# Fitting a nanobody to a bacterial phage-related protein

How do you cover a surface where glutamates and exposed backbone lie among hydrophobic side chains? This site on a bacterial phage-related protein asks a nanobody to bury nonpolar atoms while replacing the water around polar ones. Every structure and binding effect described here is computed, not measured.

Target: MKREVWHMIILSIQEYDGLSEFELFLNKVSGKLAASICKKFHAYTELNDIYSCNSLKILKPKIWGYKGTIYKLRVDCGKESARVLFVKMANDNIVLLHGFVKKTRKTPSKDAKIAMANLERLKNNVEVTELPLTKYSF

Starting nanobody: EVQLLESGGGEVQPGGSLRLSCAASGFTFNRYAMHWYRQAPGKQREWVSTIRTDGSTYYAESVKGRFTISRDNAKNTLYLQMSSLRAEDTAVYYCARIKGYPPDSMVWGQGTLVTVKP

This is the structural model for those sequences.
């Protein structure tokens, strides 16, 4: 019988000392939106399941011209909405590649390109560290 | 250079206790979830326990209630307190953290042998 219980670890790219790249994003958005993002990921790590969320979509590889699967998670907080682009790792761990505040219906080309570039950085062994989800809770 | 150095293994009677340590260096220890794995002779390496950076802990069902994972971020050290040891706990125990890409890649320690004698 395979491992029964596994808890998802949420990871962020850590190229510089100090805050990881997704933490820098969280510090740039409103406190309520940052808390909503972290609360949503925290809930997924406790349930060990992100796949039953209706807010999850894929950045289509054919449309954007990349190899792999980048997921896009919608997070709403009042009138604000964010998108979190991420990839799945082994044992359902995930690496958050990029976040942006939603201003238009379509994914902006800039944000898709950032996520794709970060996927390539990850493939080239950029360091990742655990995102401290509870640090951003109210 | 990332290093993980396990210690504290040895021989113990059934029902006995051991405390394993893992000294970490070469990375910012408090930014990583840390794991214990074990590998019994002739078996695949299996997950034992995880501790997150916020202190949350998780255990394989086979060790729940008997093993306690902990960390001391000031000392860059991961611990596994093992109690009520059984013959099936005999294995080499490894400290690990996620390496990154590709999936399933981990940074491993050298291992420390735990033998539970009949």
């Amino acid at each position: 019988m395979k491992r029964e219980v596994w808890h998802m670890i949420i990871l962020s790219i850590q190229e510089y000392d100090g805050l990881s790249e997704f933490e820098l994003f969280l510090n740039k958005v409103s406190g309520k939106l940052a808390a909503s993002i972290c609360k949503k990921f925290h809930a997924y790590t406790e349930l060990n399941d992100i796949y039953s969320c209706n807010s999850l979509k894929i950045l289509k590889p054919k449309i954007w011209g990349y190899k792999g699967t980048i997921y896009k998670l919608r997070v709403d907080c009042g009138k604000e909405s964010a998108r979190v682009l991420f990839v799945k790792m082994a044992n359902d761990n995930i690496v958050l590649l990029h976040g942006f505040v939603k201003k238009t219906r379509k994914t902006p080309s800039k944000d898709a390109k950032i996520a794709m570039a970060n996927l390539e950085r990850l493939k080239n062994n950029v360091e990742v560290t655990e995102l401290p989800l509870t640090k951003y809770s109210f | 250079e990332v290093q993980l150095l396990e210690s504290g293994g040895g021989e113990v009677q059934p029902g006995g206790s051991l405390r394993l340590s893992c000294a970490a260096s070469g990375f910012t220890f408090n930014r990583y979830a840390m794991h214990w794995y074990r590998q019994a002779p002739g078996k695949q390496r299996e997950w034992v326990s995880t501790i997150r950076t916020d202190g949350s802990t998780y255990y394989a069902e086979s060790v729940k209630g008997r093993f306690t994972i902990s960390r001391d971020n000031a000392k860059n050290t991961l611990y596994l307190q093992m109690s009520s040891l059984r013959a099936e706990d005999t294995a080499v125990y490894y400290c690990a953290r996620i390496k990154g890409y590709p999936p399933d890649s981990m940074v491993w320690g050298q291992g420390t042998l735990v033998t539970v004698k009949p």

Numbering is sequential along each chain, without an antibody scheme. Mutations are always in the binder, and each variant is compared with the parent sequence, the best design so far.

## CDR1 and CDR2 around target Glu130

In Arg31→Tyr + Thr53→Arg, both original residues meet target Glu130: Arg31 backbone to backbone, Thr53 through backbone and hydroxyl. Arg31 also bonds to target Gln14, salt-bridges Glu23 and touches Thr129. The pair ranks worse. No reliable pose emerges, so contacts cannot explain why.

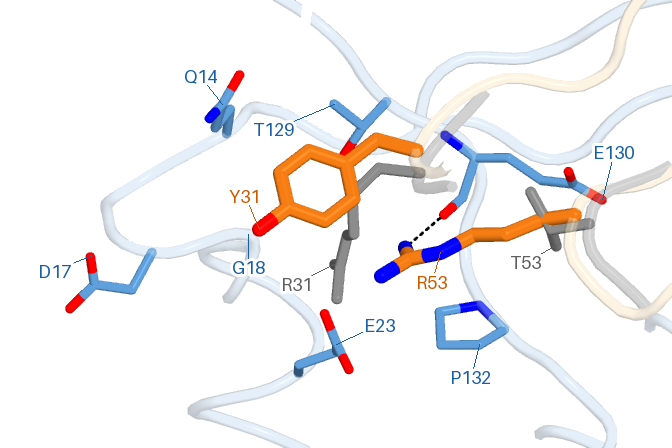
Arg31→Tyr + Thr53→Arg near target Glu23 and Glu130, with old side chains gray, new ones orange and target residues blue. These views use one predicted model apiece and draw its polar contacts as dashes; the text counts only contacts that most of the models share.

Thr53→Ile removes the hydroxyl that bonds to target Glu130. This is predicted to improve binding and enters the parent sequence. Isoleucine keeps the backbone bond and lies against target Glu130 and Pro132, so added nonpolar contact probably outweighs the lost hydrogen bond.

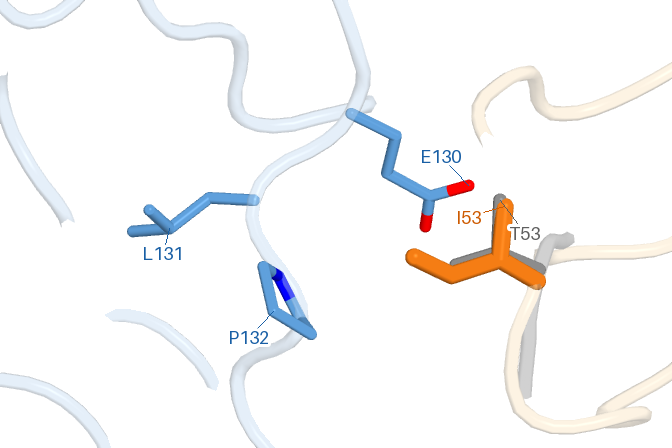
Thr53→Ile beside target Glu130 and Pro132.

Arg31→Gln neutralizes the partner of target Glu23. The change is expected to hurt. Glutamine preserves the other contacts and reaches the backbone of target Gly18, which suggests that the missing salt bridge is the cost.

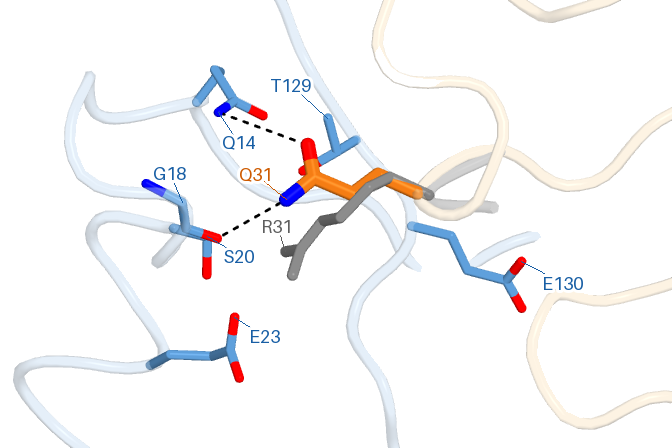
Arg31→Gln near target Gln14, Gly18 and Glu23.

## Along the target's Asn125–Pro132 loop and beside Ile9

Tyr32→His + Gly100→Ser replaces a tyrosine bonded to target Glu127 and the Val128 backbone, and a glycine grazing target Met89. The variant ranks better, and both mutations are kept. His32 still bonds to target Glu127, while Ser100 bonds to target Asn125 and the Val126 backbone. Binder Tyr101 also engages target Asn125. Better anchoring of CDR3 is plausible, though the two contributions are not separated here.

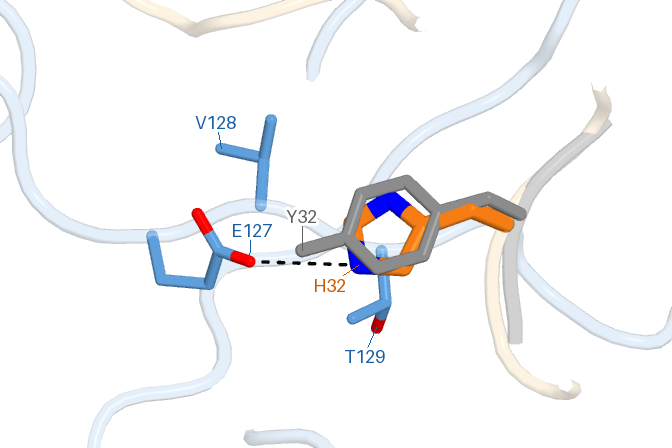
Tyr32→His beside target Glu127, Val128 and Thr129.

His32→Tyr + Arg52→Leu alters the histidine contacting target Glu127 and Thr129, and an arginine salt-bridged to target Glu46 and Glu130. It is predicted to impair binding severely. Tyrosine recovers its earlier contacts, and leucine touches target His7, Ile9 and Glu130. Losing both salt bridges may contribute, but so may the reversion.

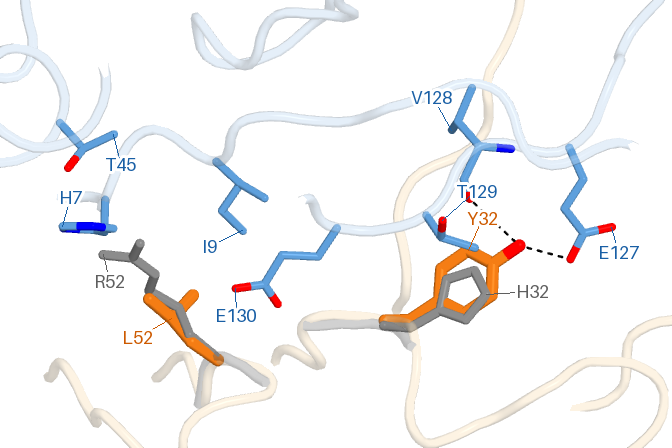
His32→Tyr + Arg52→Leu near target Ile9, Glu127 and Glu130.

Ile98→Leu shifts the branch point of a side chain resting on target Ile9. It ranks worse. Leucine keeps that contact and adds target Asn93, but binder Ser100 and Tyr101 let go of target Asn125. The new shape seems to disturb neighboring CDR3 residues.

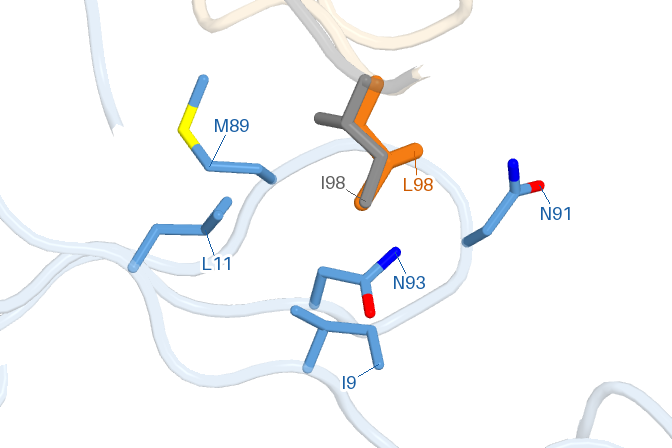
Ile98→Leu among target Ile9, Leu11 and Asn93.

Ile53→Thr reverts the residue lying against target Glu130 and Pro132. Predicted binding suffers. The hydroxyl bond returns, but the Pro132 contact disappears, as does the backbone bond from binder Ala33 to target Glu130. Again, nonpolar packing appears more valuable here.

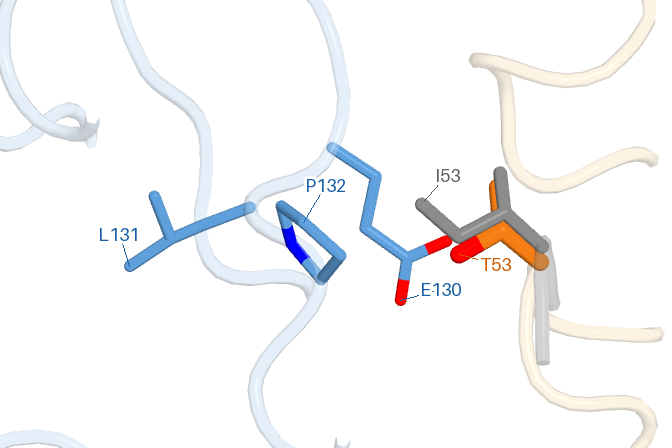
Ile53→Thr beside target Glu130 and Pro132.

His32→Tyr + Ile53→Thr reverts the partners of target Glu127 and Pro132 together. This ranks far worse. Tyrosine regains target Val128, while the Pro132 contact goes, binder Arg31 loses its salt bridge and Ser100 loses its bond to target Asn125. Since Ile53→Thr alone costs less, histidine probably suits position 32 better in this background.

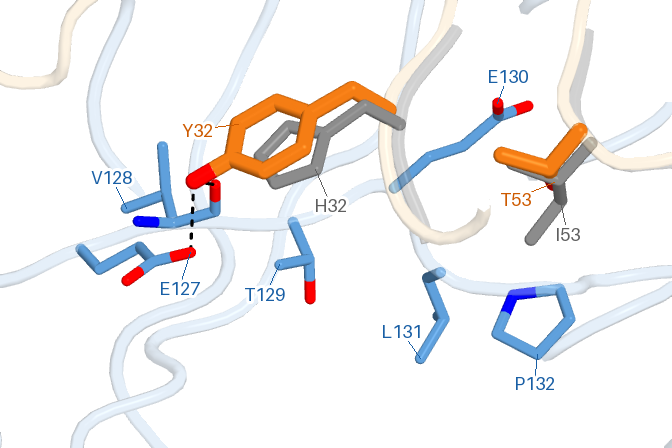
His32→Tyr + Ile53→Thr along target Glu127 through Pro132.

Ala33→Tyr enlarges a residue that touches target Ile9 and bonds through its backbone to Glu130. It is expected to hurt badly. Tyrosine reaches target Ile9, Leu11 and Asn93 but forfeits the backbone bond, perhaps because its bulk pushes CDR1 away.

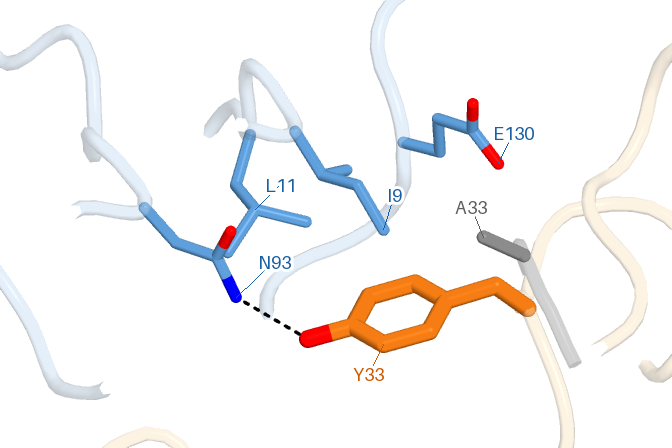
Ala33→Tyr among target Ile9, Leu11, Asn93 and Glu130.

Arg97→Lys + Ser100→Thr changes the salt-bridge partner of target Glu127 and the serine bonded to target Asn125 and Val126. The prediction is a large loss of binding. Lysine finds no lasting contact, and threonine only rests on target Leu122. These polar links apparently need a precise reach and shape, although the blame cannot be divided.

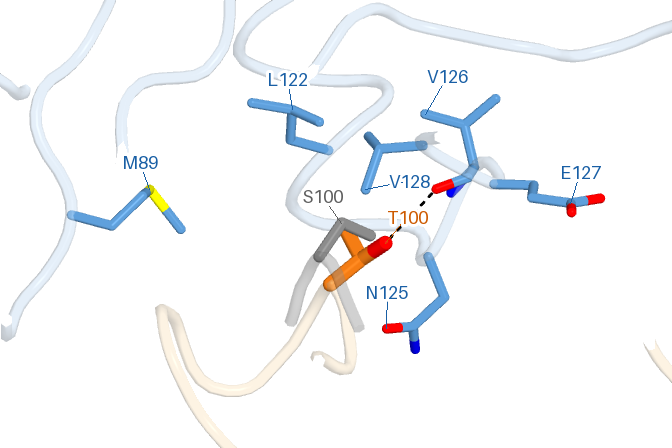
Ser100→Thr near target Leu122, Asn125 and Val126.

Phe27→Tyr + Ala33→Ser adds hydroxyls to a ring skimming target Glu127 and a methyl touching target Ile9. The variant ranks much worse. Tyr27 makes no stable contact, while Ser33 gains a bond to target Glu130 and leaves Ile9. Binder Ile53 loses its backbone bond to that glutamate, so serine may be disrupting an existing network.

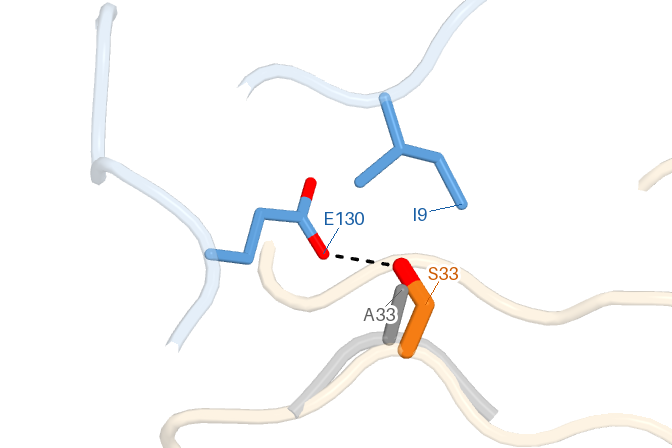
Ala33→Ser beside target Ile9 and Glu130.

Ala33→Asp + Tyr101→Arg puts charges in place of the alanine by target Ile9 and Glu130 and the tyrosine against target Lys123 and Asn125. Binding is predicted to be greatly impaired. There is no dependable pose to interpret, though repulsion between Asp33 and target Glu130 is one possibility.

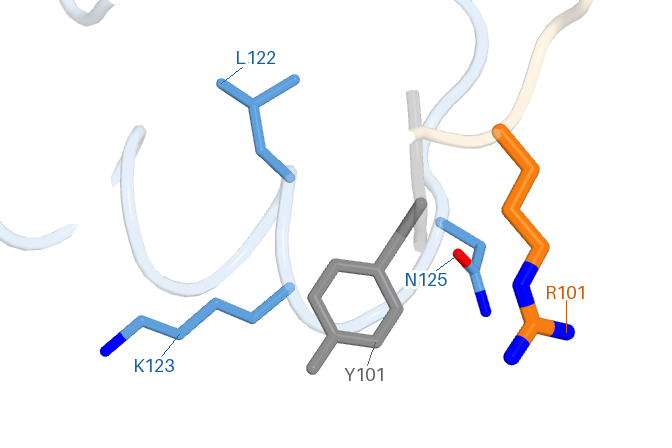
Tyr101→Arg near target Leu122, Lys123 and Asn125.

## From the target's N-terminal segment to Met89 and Thr134

Phe27→Glu + His35→Ala replaces residues that only brush target Glu127 and Ile9, respectively. The ranking is essentially unchanged, and the parent sequence stays. Binder Ala35 and Thr50 meet target Trp6, but Glu27 sits near the like-charged target Asp17, and binder Arg31 and Ser100 lose polar links. Gains and losses may cancel.

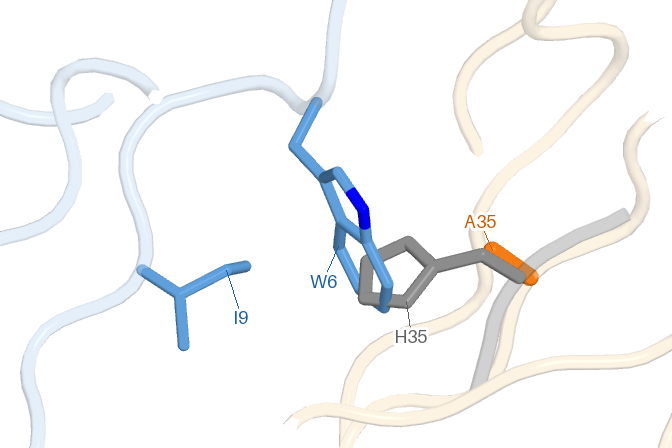
His35→Ala near target Trp6 and Ile9.

Arg52→Gln + Asp104→Ile removes the charge paired with target Glu46 and Glu130, plus an aspartate contacting target Ala90 and Asn91. Together they are expected to hurt greatly. The nanobody adopts a different pose, with Ile104 on target Leu11 and Met89 and Gln52 hardly engaged. The new hydrophobic contacts seemingly cannot replace the polar ones.

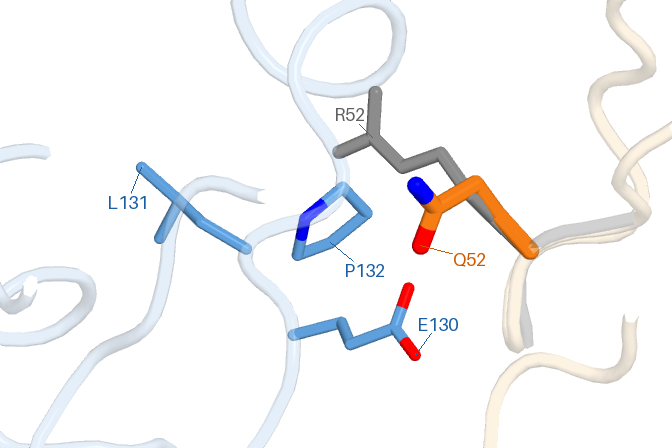
Arg52→Gln near target Glu130 and Pro132, with the old binder overlaid on the new pose.

His32→Leu swaps the ring bonded to target Glu127 for an aliphatic group. This ranks worse. Leucine retains only target Thr129, and binder Arg31 loses its bond to target Gln14. A compact polar ring may seat CDR1 better.

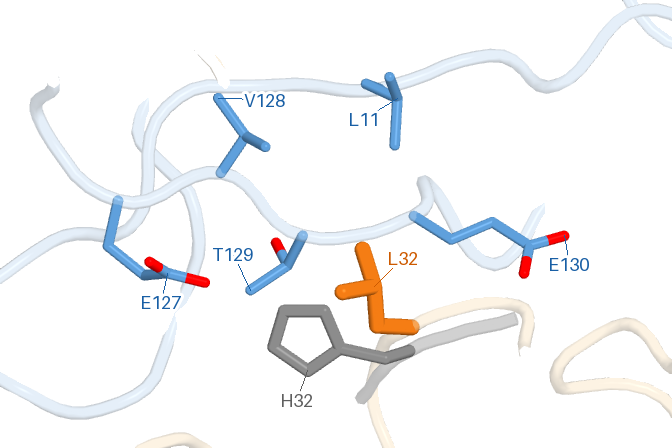
His32→Leu beside target Glu127 and Thr129.

Arg52→Lys + Pro102→Asn changes the arginine bridging target Glu46 and Glu130, and a proline without persistent target contact. The pair is predicted to improve binding and joins the parent sequence. Lysine lacks those salt bridges but bonds to the backbone of target Met8 and lies against Glu130. Asn102 merely grazes target Asn125. Binder Lys99 gains a backbone pairing with target Val128, while binder His32 and Ser100 lose their bonds to target Glu127 and Val126, respectively. Removing proline may let CDR3 settle differently, but neither mutation is tested alone.

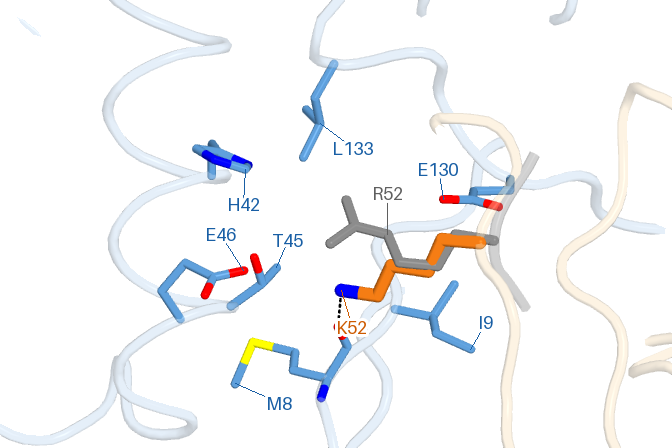
Arg52→Lys near target Met8, Glu46 and Glu130.

Asp54→Ser shortens a side chain resting on target Thr134. Predicted binding holds about level, so aspartate stays. Serine scarcely reaches that threonine, suggesting the contact matters little.

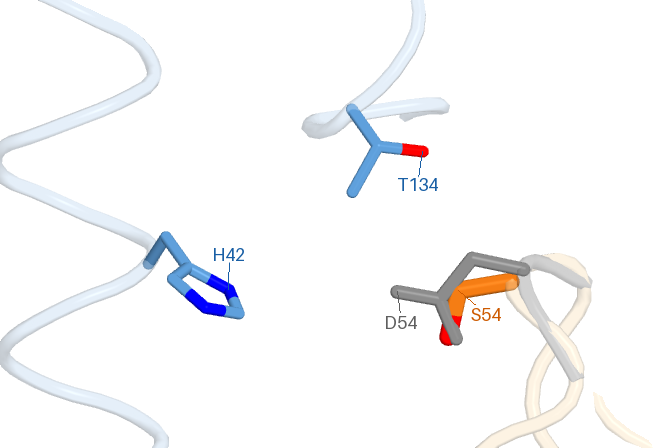
Asp54→Ser near target His42 and Thr134.

Asp54→Thr + Tyr101→Pro changes the same aspartate and the ring now covering target Val87, Met89 and Leu122. The result ranks far worse. Thr54 hardly meets target Thr134, Pro101 touches target Met89, Val95, Leu122 and Val128, and binder Ile98 leaves target Leu11. Because position 54 tolerates serine, proline is the likelier culprit, possibly by constraining CDR3.

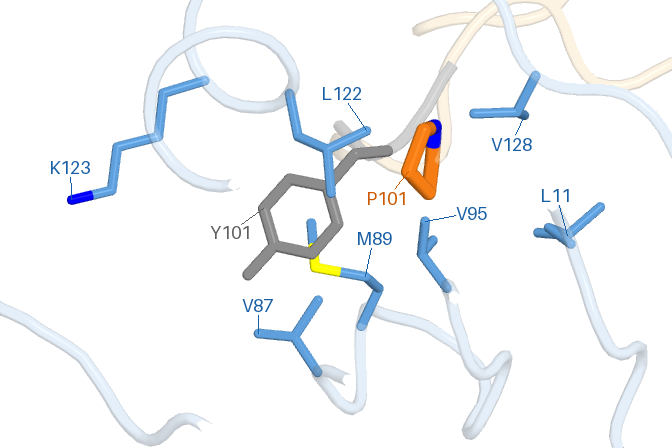
Tyr101→Pro among target Val87, Met89 and Leu122.

## The whole interface

The best design carries Tyr32→His + Arg52→Lys + Thr53→Ile + Gly100→Ser + Pro102→Asn. It ranks far better than the start, with a confidently predicted interface.

Final nanobody: EVQLLESGGGEVQPGGSLRLSCAASGFTFNRHAMHWYRQAPGKQREWVSTIKIDGSTYYAESVKGRFTISRDNAKNTLYLQMSSLRAEDTAVYYCARIKSYNPDSMVWGQGTLVTVKP

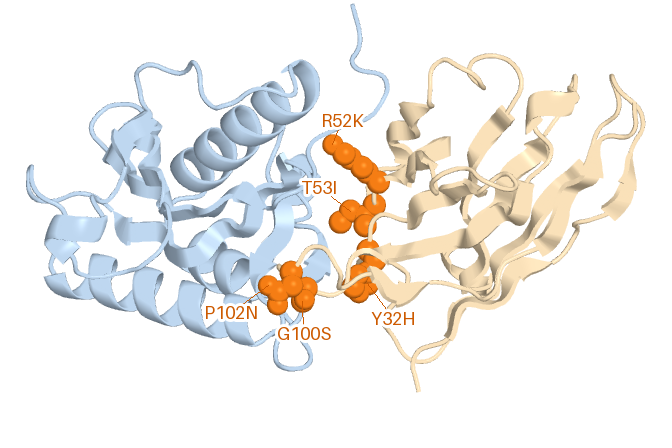
The final complex, with the target pale blue, the binder pale orange and side chains that differ from the start as orange spheres.

The predictions favor a binder whose backbone bonds to the target's Val128–Glu130 stretch through positions 31, 33, 53 and 99. Around that, they favor arginine at 31 for target Glu23, histidine at 32, a small nonpolar alanine at 33 against target Ile9, a positive side chain at 52, and isoleucine at 53 against target Pro132. In CDR3, the preferred combination has Arg97 for target Glu127, Ile98 on target Leu11, Ser100 for target Asn125, and Tyr101 over the hydrophobic patch around target Met89.

They argue against neutralizing position 31 or rebranching 98 and, largely from paired mutations, against bulk or polarity at 33, a neutral residue at 52 and proline at 101. An extra contact is seldom expected to help when it displaces those that hold the loops in place.